# A minibinder interface with the acetolactate synthase small subunit

The target was the acetolactate synthase small subunit from Candidatus Gottesmanbacteria.

Target sequence: MTRQLSNIIIWAENKTGVFFRILWLFRRKQFNIESATVGHSETPGITRFTITVAGNENQIANMVKQITKLVNVIKAETVATDMLVYRELALMKVAVKNSREKGDILRVIEHFRGRAINMAKNTVTIEVTGDENKIDAFYENMKDFAVLEFVRTGRTALFK

Starting minibinder: GALLDENRSFKMTKNPAKLRRAGRRVARRVRERINDEIIEEEVEVDGETFTVMVMRDGDELAVMVVNGNDLLLFAVPADDDDDDQ

Computed backbone of the complex, before any changes:
Amino acid sequence: MTRQLSNIIIWAENKTGVFFRILWLFRRKQFNIESATVGHSETPGITRFTITVAGNENQIANMVKQITKLVNVIKAETVATDMLVYRELALMKVAVKNSREKGDILRVIEHFRGRAINMAKNTVTIEVTGDENKIDAFYENMKDFAVLEFVRTGRTALFK
Amino acid sequence: GALLDENRSFKMTKNPAKLRRAGRRVARRVRERINDEIIEEEVEVDGETFTVMVMRDGDELAVMVVNGNDLLLFAVPADDDDDDQ
Repeated sequence: MTRQLSNIIIWAENKTGVFFRILWLFRRKQFNIESATVGHSETPGITRFTITVAGNENQIANMVKQITKLVNVIKAETVATDMLVYRELALMKVAVKNSREKGDILRVIEHFRGRAINMAKNTVTIEVTGDENKIDAFYENMKDFAVLEFVRTGRTALFK
Repeated sequence: GALLDENRSFKMTKNPAKLRRAGRRVARRVRERINDEIIEEEVEVDGETFTVMVMRDGDELAVMVVNGNDLLLFAVPADDDDDDQ
């Protein structure tokens, strides 16, 4: 049995609770949502959702049919990851013990093409963008430092 | 709803037990006045403000607890259940 993440893009009218109703449908159908990104689309009054979910092709296709039947949903599409342009944003705050450790941290930042966006007395705050694998790898390379905070978004995506 | 007026991105919460308890308390308090509408309330959990949304779905109340990047979604029974906690 092979699992991988699938992408569902949803366009809906910007009405109270539509996001809640969409997420509840995923829950009722026992889908495991990895992330949900929601915001205004290029069309006034229309909200765009990017939902990343684990499921096989048949489960996802059936789910898309169910989503399309919801009140206020205009359209829903599944899309292969290789047909998307997408990114996640991650921010990490790390304590810096000394100059050697600072150098090590900066080399990891450079490797991942990240940015030190804030430096306080003994901390560095780092910004990294990329796909989930890049963000995961960044975390793995940083986890042995004193990571004070780490936050990441879900997938923000456009069609190619 | 404030959620639809902002760009938001969510991952699963790290500490769901306290959020689940807060959401369940709101659901129990509002269950008698829920019809076809979503009820939205704010709660404090460990000094952070969360939005709790509740709606009826048949014999269940759907509950969403959300703040920033944290989101928890679960169900409670819609009827009066006197189970001790």

All structures and outcomes were computed rather than measured, with each effect judged by comparing predicted interfaces.

## The first strand and the hydrophobic face

In step 1, the binder variant F10->Y + M12->A + M53->E + F74->W was predicted to bind far less tightly than the starting design, which remained the parent. No reliable pose emerged. In the parent, F10 and M53 lay against target F19 and F20, respectively, while M12 and F74 only grazed the target. A hydroxyl and a carboxylate may have suited those nonpolar rings poorly, although no substitution was isolated.

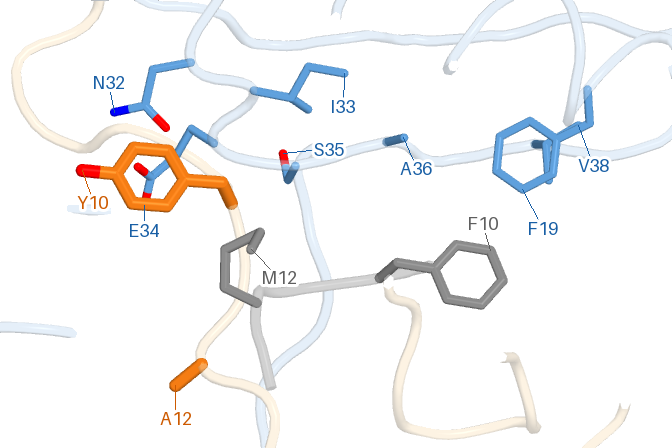
F10->Y and M12->A overlaid on the parent's pose near target F19, I33 and A36, with old side chains gray, new ones orange and target residues blue. Only one of the repeated predictions is pictured each time, with dashes for its possible hydrogen bonds; the discussion ignores those that don't recur across predictions.

With L4->F + R8->F + M53->V + M55->L in step 2, the modelled grip was far worse. Binder L4 had nestled among target V18, F19, V38 and F49, whereas F4 reached only F19, which binder F8 also met. V53 still touched target F20, but L55 lost target W24, and binder L71 lost target F19 and L23. The added rings may have crowded this patch.

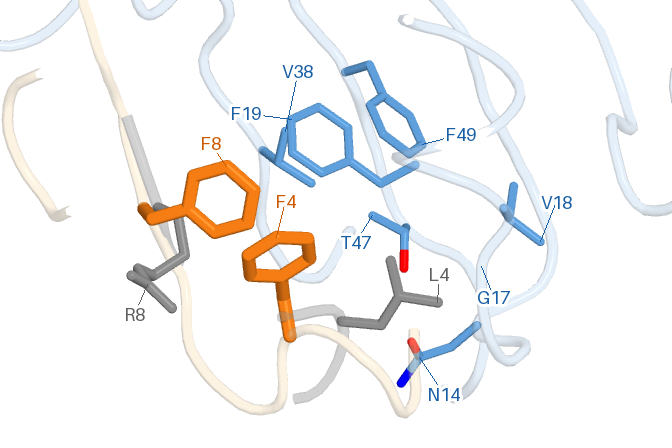
L4->F and R8->F with target V18, F19, V38 and F49.

Relative to the parent, G1->L + D5->K + E60->D + L71->K made a far poorer predicted binder in step 3, with no dependable placement. Of the replaced residues, only L71 had made substantial contact, with target F19 and L23. Burying a lysine charge there was a plausible cost.

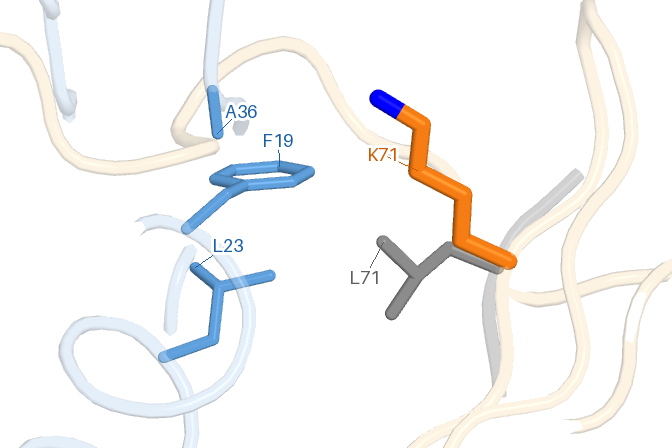
L71->K overlaid on the parent's pose beside target F19, L23 and A36.

## Polar contacts along the target's sheet

With N7->F in step 4, the binder appeared to bind far less tightly in the prediction, and its pose was uncertain. Binder N7 had rested on target G39 and hydrogen-bonded to the backbone of target H40. Phenylalanine's side chain cannot form that bond, and its bulk may have fitted poorly so near the backbone.

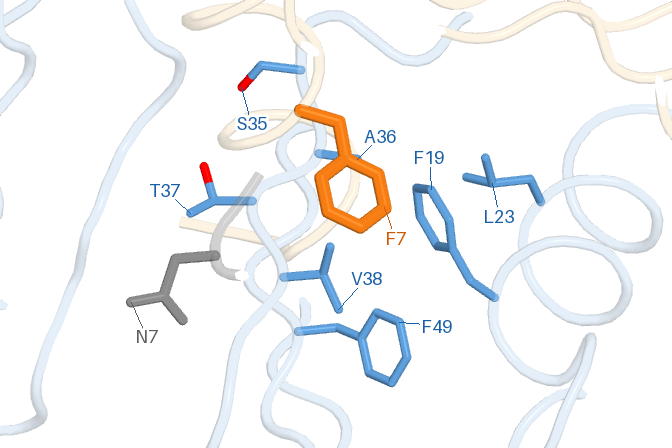
N7->F overlaid on the parent's pose, with target F19, T37, V38 and F49.

Taken alone, K11->R in step 5 was predicted to tighten binding, and this variant became the parent. Binder K11 had touched target S35 and formed a salt bridge with target E88, close to the like-charged target R152. R11 gave up S35 but kept the bridge, adding another to target E34 and a hydrogen bond to the backbone of target T153. Its broad guanidinium group, able to serve several partners at once, probably outweighed the loss of packing by binder D57 and L73 against target W24.

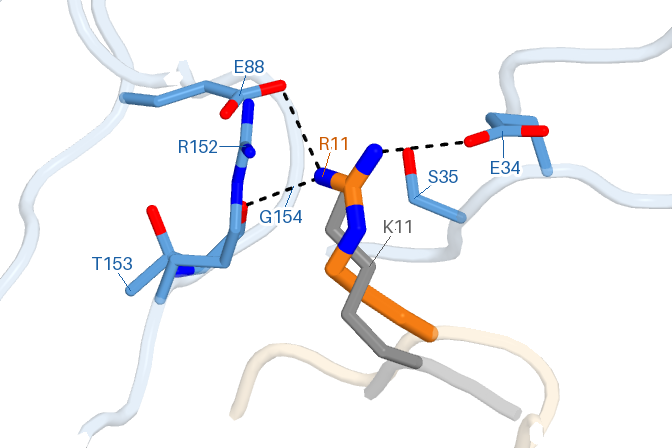
K11->R among target E34, E88, R152 and T153.

## The binder's sheet and flanking loops

With L4->Q + I38->R + D57->E + A62->K in step 6, the computed grip was far worse, and no credible complex formed. Binder L4 had contacted target F19, I38 had covered target G17, F20 and R21, and A62 had sat against target F20 and W24. Polar or charged replacements likely suited this largely hydrophobic surface poorly. Lengthening binder D57 may also have disturbed its hydrogen bond to target W24 and its salt bridge with target R28.

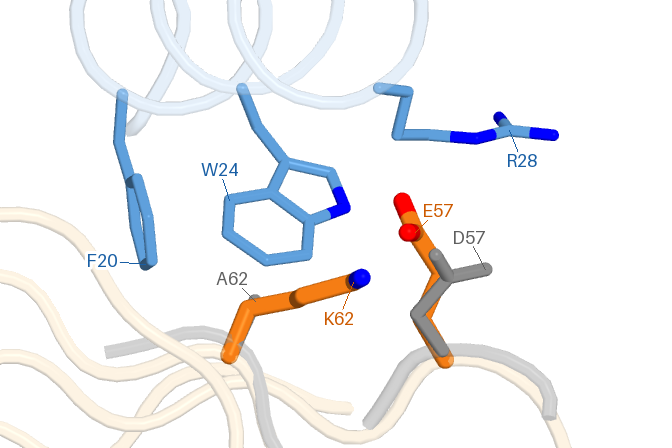
A62->K and D57->E overlaid on the parent's pose near target F20, W24 and R28.

In step 7, E6->P gave a poorer predicted binder than the parent. Glutamate and proline alike only brushed target V38, but binder R11, M12 and N69 lost their packing against target R152, I33 and V151, respectively. Proline's restricted backbone may have displaced the adjoining strand in this sequence context.

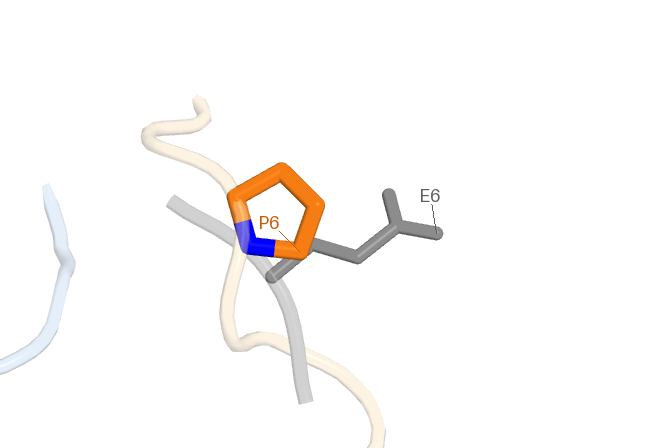
E6->P, with no target residue near enough to be drawn.

With F10->L + N69->D + L71->S + A75->G in step 8, modelled binding appeared far weaker, and the binder could not be placed reliably. F10, L71 and A75 had together covered target F19, L23 and W24, so shrinking them presumably removed hydrophobic contact. Binder N69 had touched target V151 and hydrogen-bonded to the backbone of target R152, a role that aspartate might not have filled.

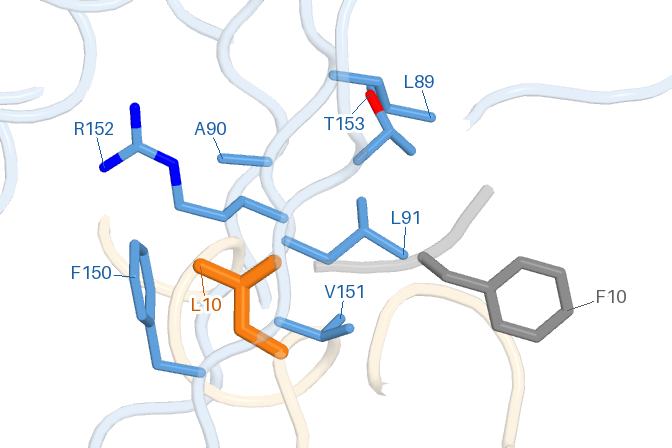
F10->L overlaid on the parent's pose, with target L89, F150, V151 and R152.

On its own, M53->A in step 9 was predicted to weaken binding. Both side chains contacted target F20, so the contacts offered no clear explanation, although alanine probably covered less of the ring.

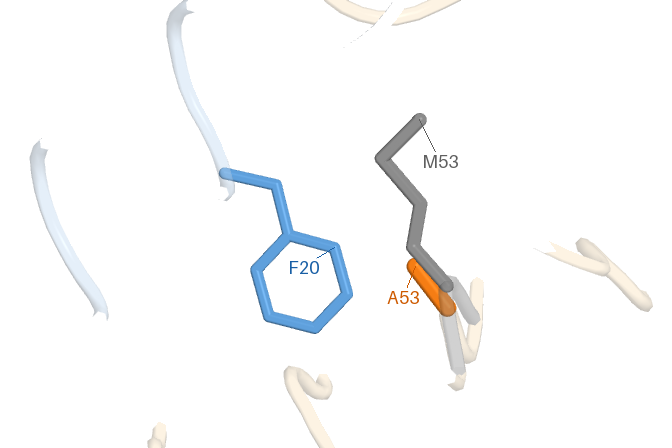
M53->A beside target F20.

With N7->D in step 10, the binder was expected to grip worse. D7 kept no stable contact where asparagine had met target G39 and H40, and the pose shifted. Binder D57 and L73 regained packing against target W24, but binder R8 lost its backbone hydrogen bond to target V38, and binder S9 let go of target T37. Together with step 4, this suggested a need for a small, neutral amide at position 7.

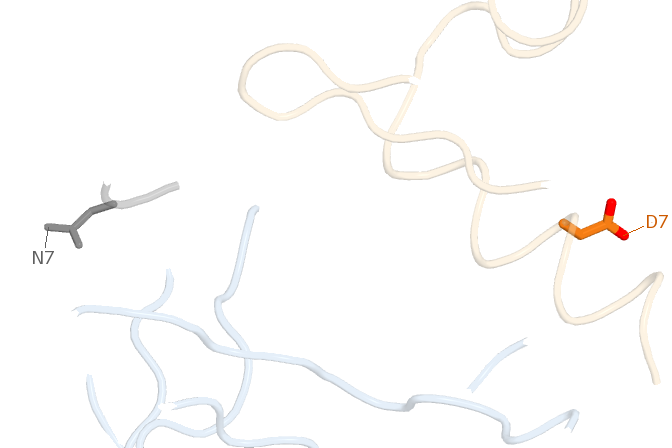
N7->D, with the parent overlaid on the new pose and no target residue near enough to be drawn.

Relative to the parent, E6->P + L19->W + M53->A + D70->L made a better predicted binder in step 11, and all four substitutions were carried forward. P6 now lay against target F19 and V38, while binder L4 met target T16 and formed a backbone hydrogen bond with target G17. A53 stayed on target F20, binder D57 regained packing against target W24, and binder I38 lost target R21. Neither position 19 nor 70 of the binder held a stable target contact before or after. Because E6->P and M53->A had each been unfavorable alone, the gain seemed to depend on the combination, perhaps through changes within the binder's fold.

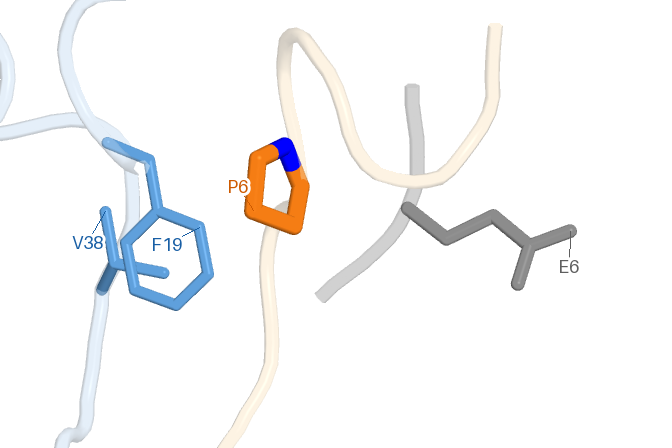
E6->P beside target F19 and V38, with the parent overlaid on the new pose.

With A75->F in step 12, predicted binding appeared weaker than that of the new parent. Both side chains touched target W24, but binder L4 lost its backbone bond to target G17, and binder P6 left target F19 and V38. The larger ring may have been hard to accommodate, although these distant losses did not establish the cause.

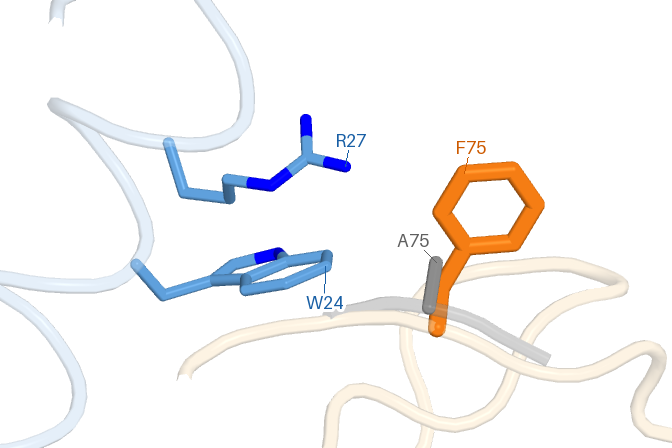
A75->F near target W24 and R27.

## The paired strands and the interface rim

In step 13, the R11->D + M12->F + I38->L + V54->I variant was predicted to bind far less tightly. F12 extended methionine's contact with target I33 to L23, S35 and A36, L38 kept target F20 but lost G17, and position 54 stayed marginal. D11 retained none of arginine's interactions, and binder L4 and P6 changed partners. Repulsion from target E34 and E88 may have outweighed the added packing, although R11->D was not tested alone.

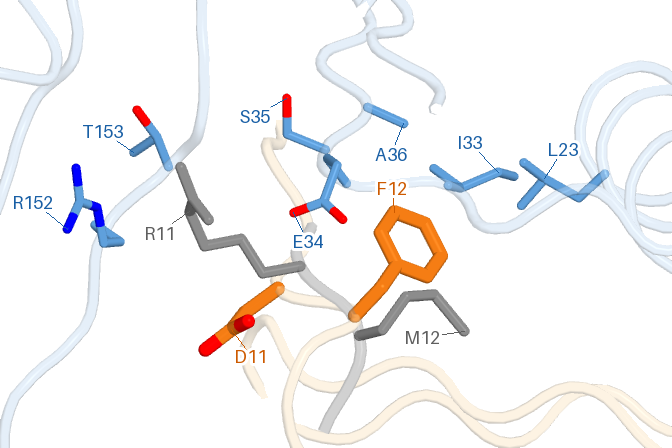
R11->D and M12->F with target L23, I33, E34 and R152.

With I34->L in step 14, the modelled grip was about the same, and the parent was retained. Neither side chain engaged the target consistently, as might be expected for a conservative exchange outside the interface.

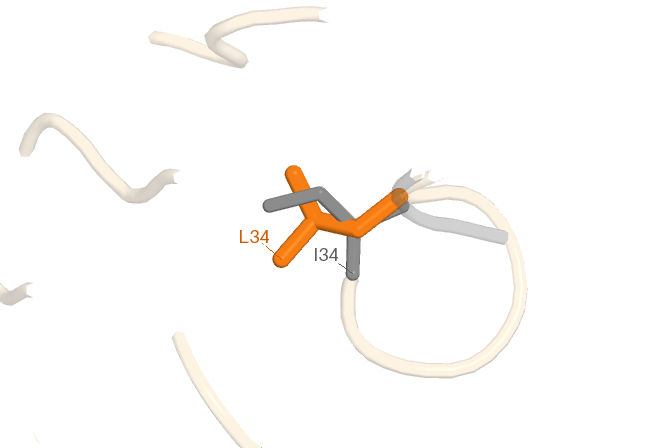
I34->L, with no target residue near enough to be drawn.

In step 15, P6->D + R11->W + L73->D + A75->G made a far poorer predicted binder than the parent, with no trustworthy pose. Aspartates replaced P6, which had met target F19 and V38, and L73, which had spanned target F20, L23 and R27. Tryptophan could not reproduce the salt bridges of binder R11, and glycine lacked the methyl group that had faced target W24. Any of these changes could have contributed.

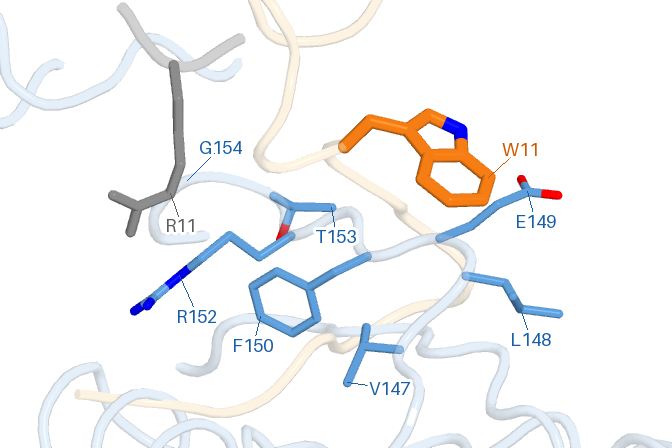
R11->W overlaid on the parent's pose, with target E149, F150, R152 and T153.

With E60->A in step 16, the binder appeared to bind about as tightly in the prediction, and the parent was kept. The glancing contact of E60 with target W24 disappeared, while binder L73 gained packing there. The binder L4 and P6 contacts lost in step 12 were lost here too, suggesting that they were not essential.

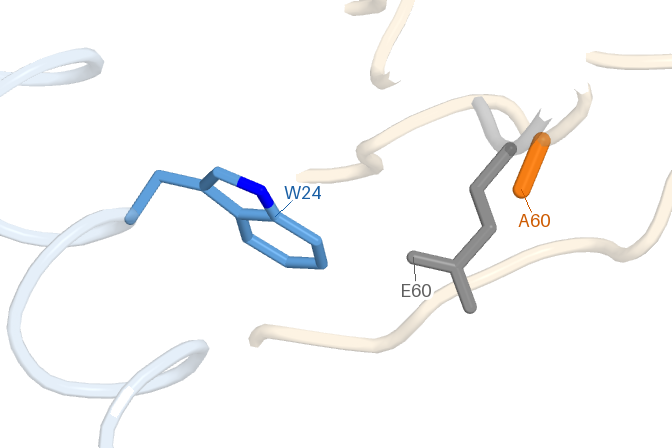
E60->A near target W24.

## The interface as a whole

The best design came from step 11 and carried E6->P + K11->R + L19->W + M53->A + D70->L. It was predicted to bind far better than the starting design, with a confidently modelled interface.

Final sequence: GALLDPNRSFRMTKNPAKWRRAGRRVARRVRERINDEIIEEEVEVDGETFTVAVMRDGDELAVMVVNGNLLLLFAVPADDDDDDQ

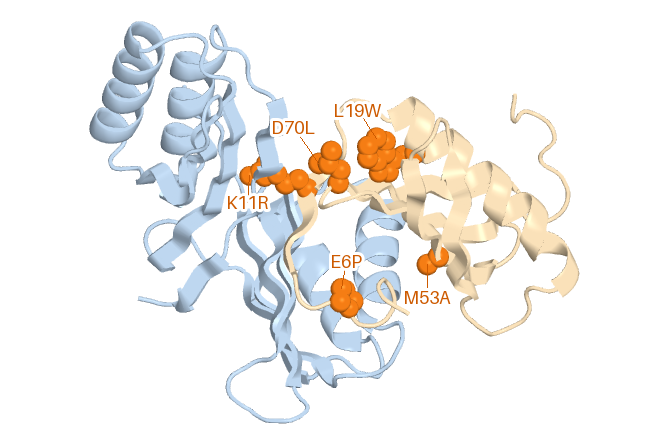
The final complex, with the target pale blue, the binder pale orange and side chains that differ from the start as orange spheres.

The predictions favored a binder strand paired with the target's sheet, through backbone hydrogen bonds from binder R8 and F10 to target V38 and A36, supported by binder S9 on target T37. Single substitutions gave the clearest preferences: arginine over lysine at binder position 11, bridging target E34 and E88; asparagine over aspartate or phenylalanine at position 7; and alanine over phenylalanine at position 75.

They also favored nonpolar cover for target F19, F20, L23 and W24, supplied by binder F10, I38, A53, M55, A62, M64, L71, L73 and A75, with binder D57 pairing with target R28 at the edge. Proline at binder position 6 and alanine at 53 were favored only together and alongside L19->W + D70->L. On the evidence of combined substitutions, the changes to avoid were charges facing the target's hydrophobic helix, trimming several of the side chains covering it at once, and loss of the positive charge at binder position 11.